Q: What surface of the target does this minibinder cover? The target is a bacterial DGC domain-containing protein.

Target sequence: MKLGILPCQGACNVGNMTSKVALKYVDNEKINMVCALGLPLGIEKIIDMAKQNDKFIALNGCPMKCSSKALDKVGITGYEEIVLTSDFGIEKKQKLQ

Starting binder: HNMVKIVKKIQYILMGKEMAEQGYDEDKAIKKLKEKDIDEDTIEDFKEMYELTKKAKKGSKKAKKKVKKKEKKYKKIMKNA

A: It covers a largely hydrophobic stretch including target L3, V21, Y25, I57, I82 and F88, bordered by charged residues, mainly using helices 1 and 2. All structures and binding effects here are computed, not measured.

Q: Taking that binder as the parent sequence, what do the edits K8F and Q11V do?

A: In helix 1, K8 forms a salt bridge with target E80, and Q11 touches target V21 and I82. Predicted binding is about the same, so the parent sequence stays. F8 loses the bridge while V11 adds target Y25, possibly offsetting changes.

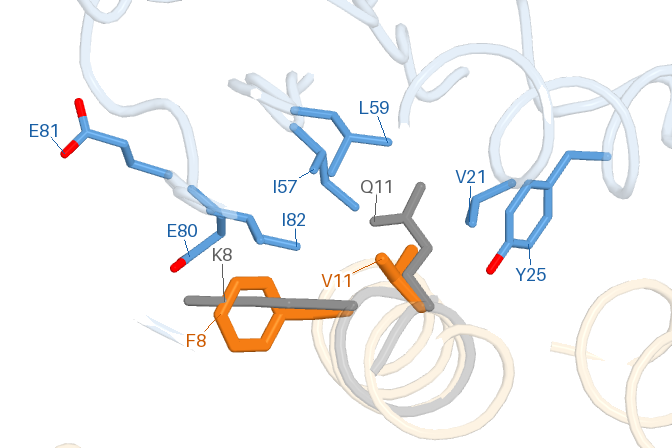
Q11V and K8F near target Y25 and E80, with old side chains gray, new ones orange and target residues blue. In every panel, a dashed line is a polar contact in that particular model; only those that persist from model to model count as bonds in the text.

Q: What about K8D, K17Q, K28V and A29V?

A: K8 pairs with target E80, K17 lies near target K24, and K28 and A29 meet target G89 and F88. This variant is predicted to bind far more weakly. No reliable pose emerges, so repulsion between D8 and target E80 is only a guess.

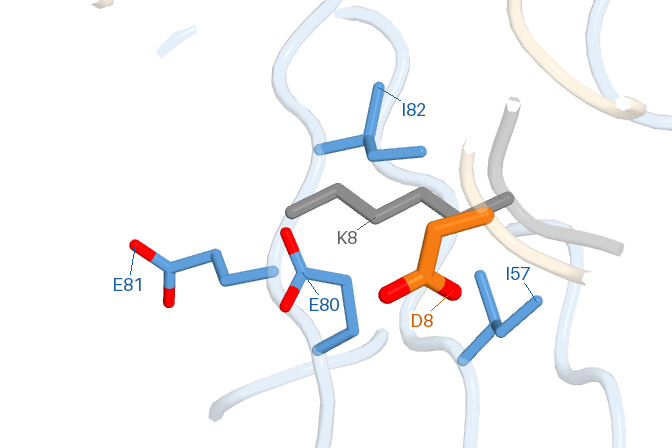
K8D near target E80 and I82.

Q: And Y12L with A29I?

A: Y12 hydrogen-bonds to target D87, and both positions touch target F88. Predicted binding hardly changes. L12 loses the hydrogen bond, but I29 reaches target I90, which may compensate.

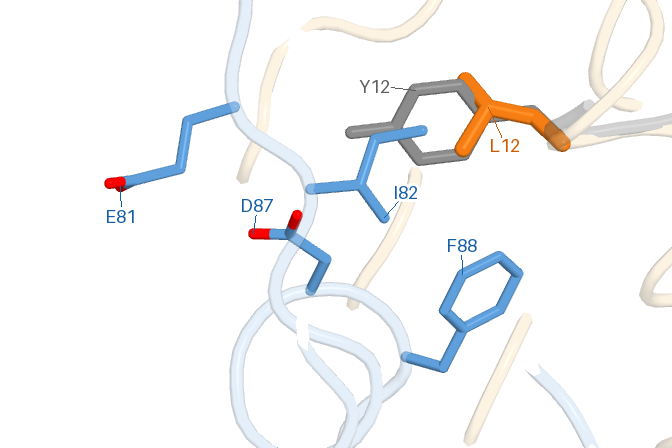
Y12L near target I82, D87 and F88.

Q: What happens with K75F and K79S in helix 4?

A: K75 only grazes target K24, and K79 target N28 and K30. The step leaves predicted binding essentially unchanged. Both replacements also skim the surface, probably too peripheral to matter.

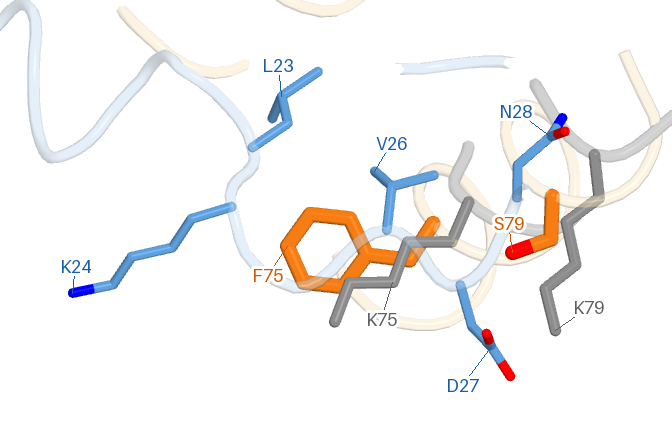
K79S and K75F near target L23 and N28.

Q: How about V4I, M19F, A29K and K75E?

A: V4 sits against target L3 and I57, M19 and A29 touch target F88, and K75 grazes target K24. The result is predicted to bind more weakly. F19 adds target M17 and E75 target Y25, so lost contacts are not the explanation; placing charged K29 against an aromatic ring might be costly.

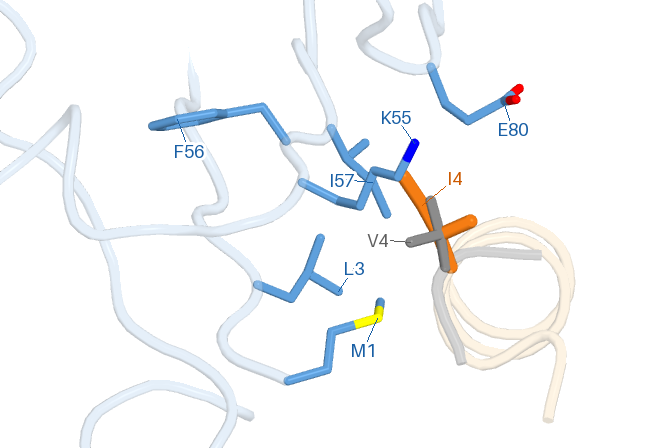
V4I near target L3, K55 and I57.

Q: What of L33K and K36R in helix 2?

A: L33 rests against target F88, and K36 pairs with target D87. Together they give a design predicted to bind more weakly. R36 keeps the salt bridge, while K33 puts a charge beside the target's ring, the likelier liability.

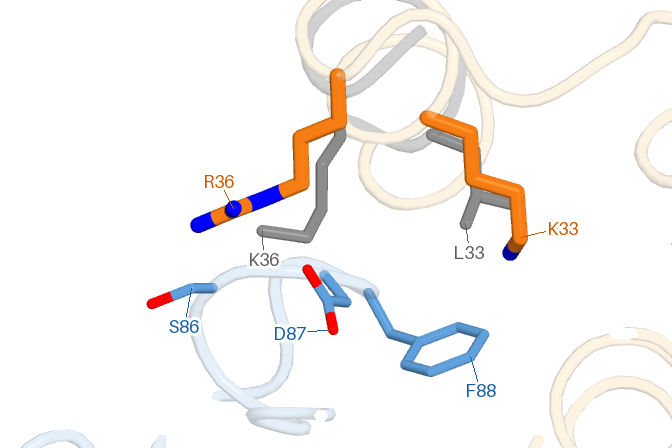
K36R and L33K near target D87 and F88.

Q: And K8R, M19Q and K28M?

A: K8 pairs with target E80, M19 covers target F88 and I90, and K28 meets target G89. Binding is predicted to stay about level. Each replacement keeps those partners, which probably explains the tolerance.

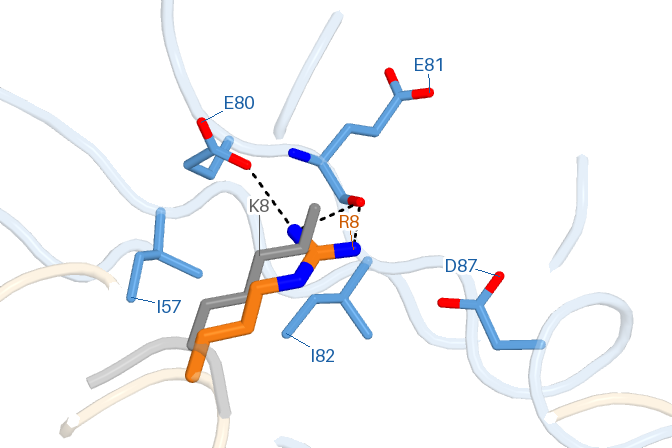
K8R near target E80, E81 and I82.

Q: What do Q11T and Q22K do?

A: Q11 lies against target V21 and I82, while Q22 just brushes target K20. This design is predicted to bind far more tightly and becomes the parent sequence. T11 keeps both neighbors and hydrogen-bonds to target Y25. K22 lies along target M17 and hydrogen-bonds to the backbone of target L96. Each seems to combine hydrophobic contact with a well-placed polar group, though their contributions cannot be separated.

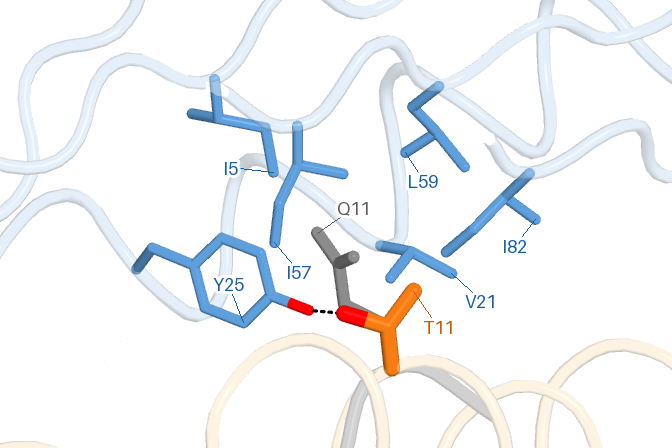
Q11T near target V21, Y25 and I82.

Q: From there, what about L14I and L33E?

A: L14 touches target K24, and L33 target F88. The pair is predicted to make the design bind far more weakly. I14 adds target V21 and Y25, but E33 has no lasting contact, suggesting that a carboxylate cannot replace leucine beside target F88.

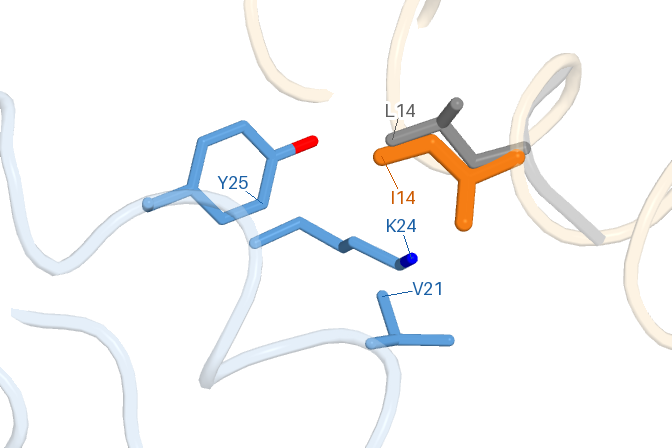
L14I near target V21, K24 and Y25.

Q: And V7I, T11L, M15L and K22Q?

A: V7 and T11 contact target Y25, M15 target V21, L84 and F88, and K22 target M17 and L96. Much weaker binding is predicted. L15 keeps its partners, but I7 and L11 lose target Y25, and Q22 loses both of lysine's partners. The missing hydrogen bonds at positions 11 and 22 plausibly contribute.

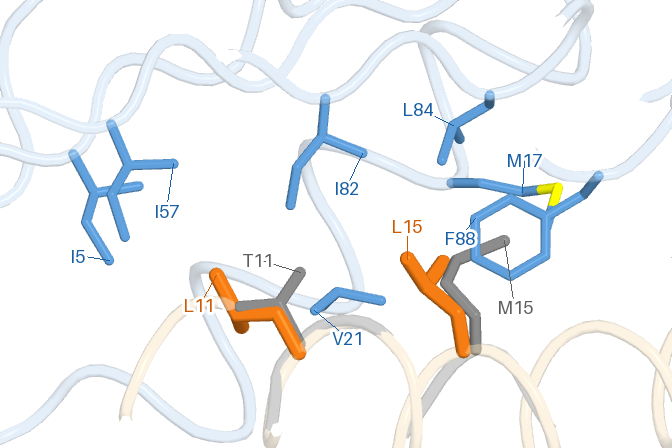
M15L and T11L near target V21, I82 and F88.

Q: How do K5R, A29V and K75E fare?

A: K5 pairs with target E80, A29 touches target F88, and K75 grazes target K24. The variant is predicted to bind more weakly. V29 and E75 keep similar contacts, while R5 loses the salt bridge, one possible cause.

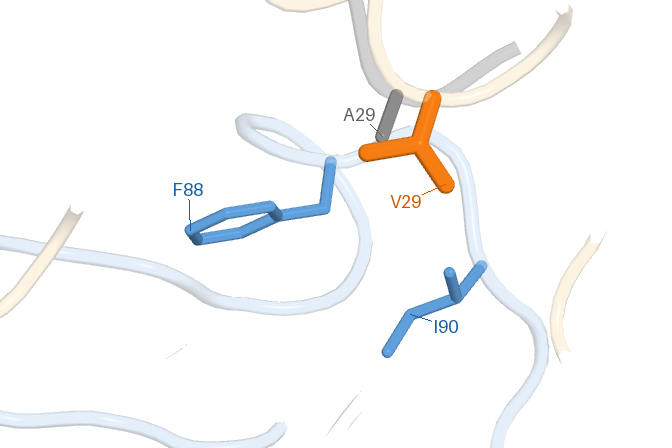
A29V near target F88 and I90.

Q: What about M3E, V7Y, M15Y and K36R?

A: M3 and V7 cover target L3 and I31, M15 meets target V21 and F88, and K36 pairs with target D87. This combination is predicted to bind far more weakly. Y15 gains contacts and R36 keeps its bridge, but E3 and Y7 both lose target I31. Charge at 3 and bulk at 7 may suit this hydrophobic patch poorly.

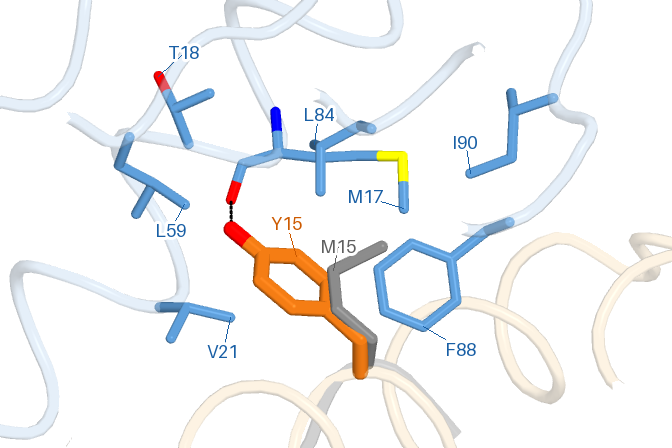
M15Y near target M17, V21, L59 and F88.

Q: And V4I, K8Y, K22G and F46Y?

A: V4 touches target I57, K8 target E80, K22 target M17 and L96, and F46, in helix 3, target F88. Predicted binding weakens. Y46 keeps its contact, but I4 loses target I57, Y8 the salt bridge, and G22 any steady contact. Glycine may also loosen the helix.

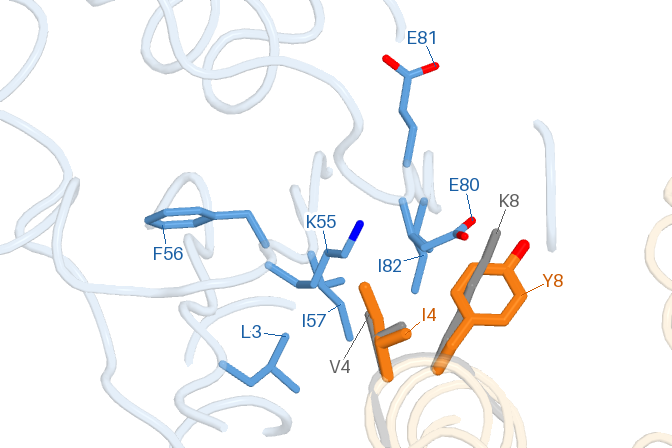
V4I and K8Y near target I57 and E80.

Q: What comes of E18T, K22R and Y24W?

A: E18 touches target V21, K22 target M17 and L96, and the loop residue Y24 hydrogen-bonds to target N13 and Q97. The design is predicted to bind more weakly. T18 shifts to target M17 and K20, R22 bonds to target N16 but nears that positive K20, and W24 loses both hydrogen bonds. Repulsion or the lost bonds could be responsible.

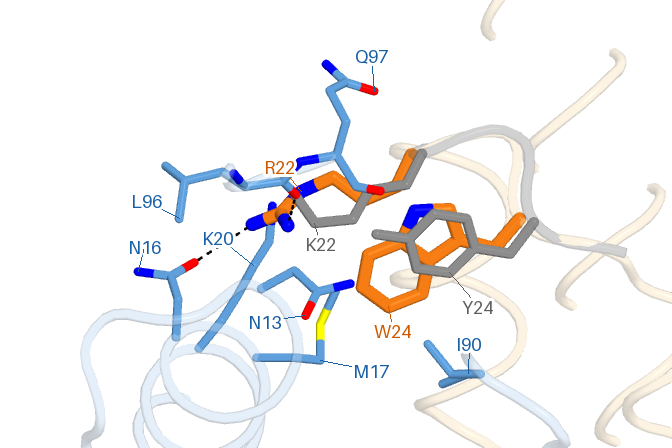
Y24W and K22R near target N13, K20 and Q97.

Q: And K8P, K22R, Y24M and A81L?

A: K8 pairs with target E80, K22 and Y24 share target M17, and A81 grazes target K30. This step gives weaker predicted binding. L81 gains a backbone hydrogen bond, but M24 loses tyrosine's bonds and R22 again nears target K20. P8 drops the salt bridge and probably strains helix 1.

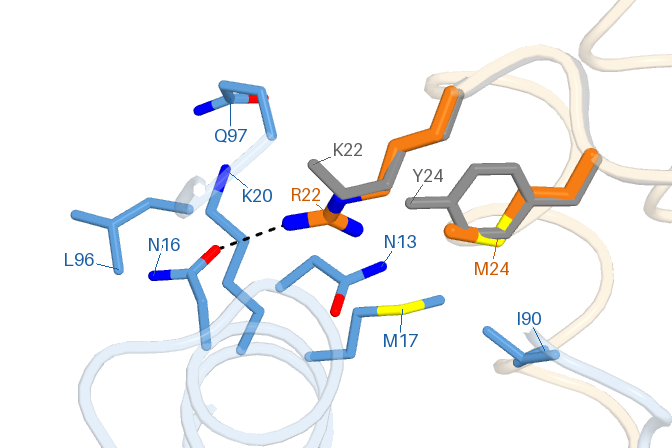
K22R and Y24M near target N13, M17 and K20.

Q: What about M19F with K79H?

A: M19 covers target F88 and I90, while K79 skims target N28 and K30. The variant is predicted to bind more weakly. F19 adds target M17 and H79 a backbone hydrogen bond to target K30, so the new contacts do not explain it.

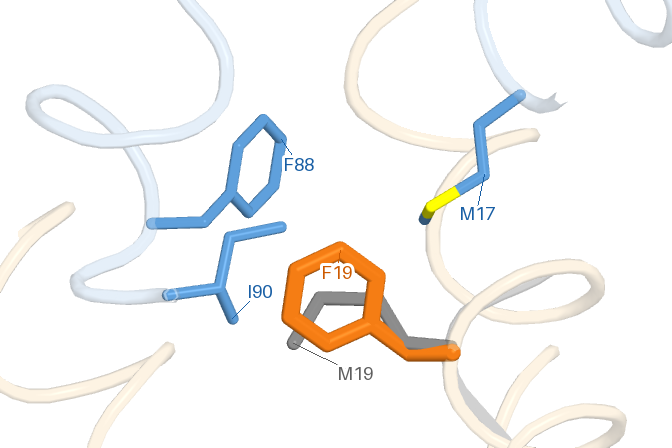
M19F near target M17, F88 and I90.

Q: How do M3F, L14Y and K32H fare?

A: M3 touches target M1, L3, K30 and I31, L14 target K24, and K32 target F88 and G89. The result is predicted to bind more tightly and becomes the parent sequence. F3 and H32 keep those partners, while Y14 adds target V21 and Y25. The rings may cover these surfaces more fully, though no edit is isolated.

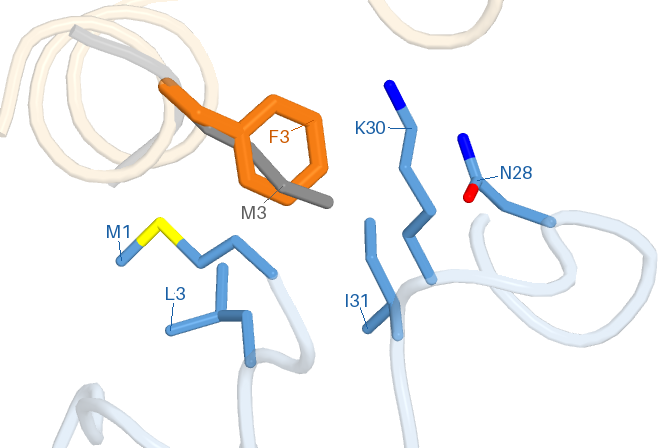
M3F near target M1, L3 and I31.

Q: And I6V, I10H and M15I?

A: I6 has no lasting contact, I10 brushes target Y25, and M15 meets target V21, L84 and F88. Predicted binding is about the same, so the parent sequence stays. All three replacements repeat the old contact pattern, a likely reason.

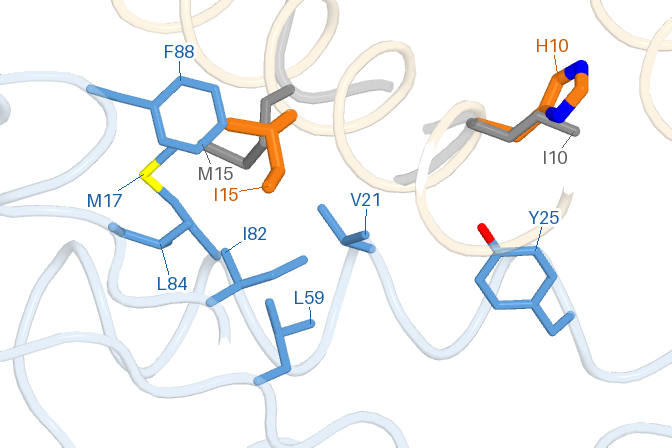
M15I and I10H near target V21, Y25 and F88.

Q: What if I10H and M15I come with H1S and K8L?

A: I10 and M15 sit as before, H1 grazes target M1, and K8 touches target I82 and pairs with target E80. This design is predicted to bind more tightly and becomes the parent sequence. S1 settles against target M1, and L8 trades the salt bridge for hydrophobic contact with target I57. H10 and I15 keep the old contacts, so S1 or L8 seems the likelier source, although I6V is also absent.

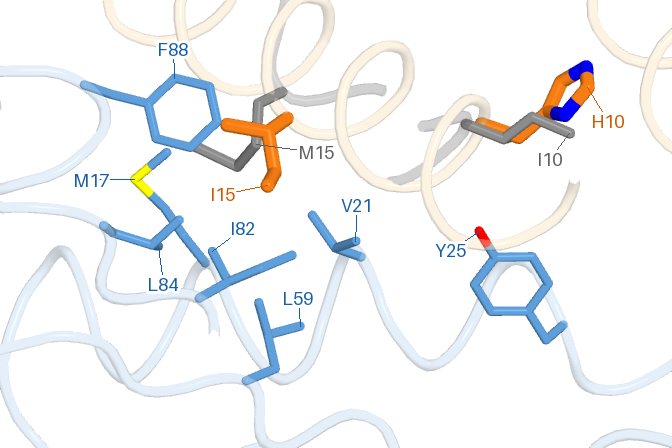
M15I and I10H near target Y25, L84 and F88.

Q: Which design is best overall?

A: That one, which is predicted to bind far more tightly than the start. It carries H1S, M3F, K8L, I10H, Q11T, L14Y, M15I, Q22K and K32H.

Final binder: SNFVKIVLKHTYIYIGKEMAEKGYDEDKAIKHLKEKDIDEDTIEDFKEMYELTKKAKKGSKKAKKKVKKKEKKYKKIMKNA

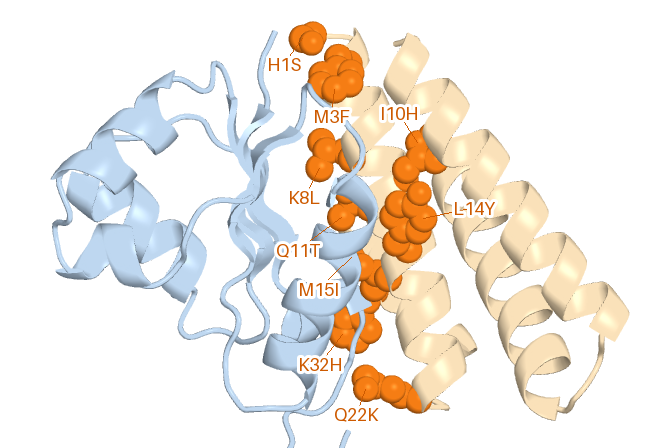
The final complex, with the target pale blue, the binder pale orange and side chains that differ from the start as orange spheres.

Q: What does this target want from a binder?

A: The predictions favor a hydrophobic face on helix 1: F3 and V7 over target L3 and I31, L8 against target I57, and Y14 across target V21 and Y25. They also favor surrounding target F88 with nonpolar side chains at binder positions 15, 29, 33 and 46. The favored polar groups have specific partners: compact T11 bonds to target Y25, Y24 to target N13 and Q97, and K36 to target D87, while the long K22 lies against target M17.

Because edits come in groups, the warnings are inferences. The predictions argue against charge at binder position 33, acid at 3 or 8, proline at 8, and bulky rings at 7 or 19. They also argue against giving up T11, K22 or Y24.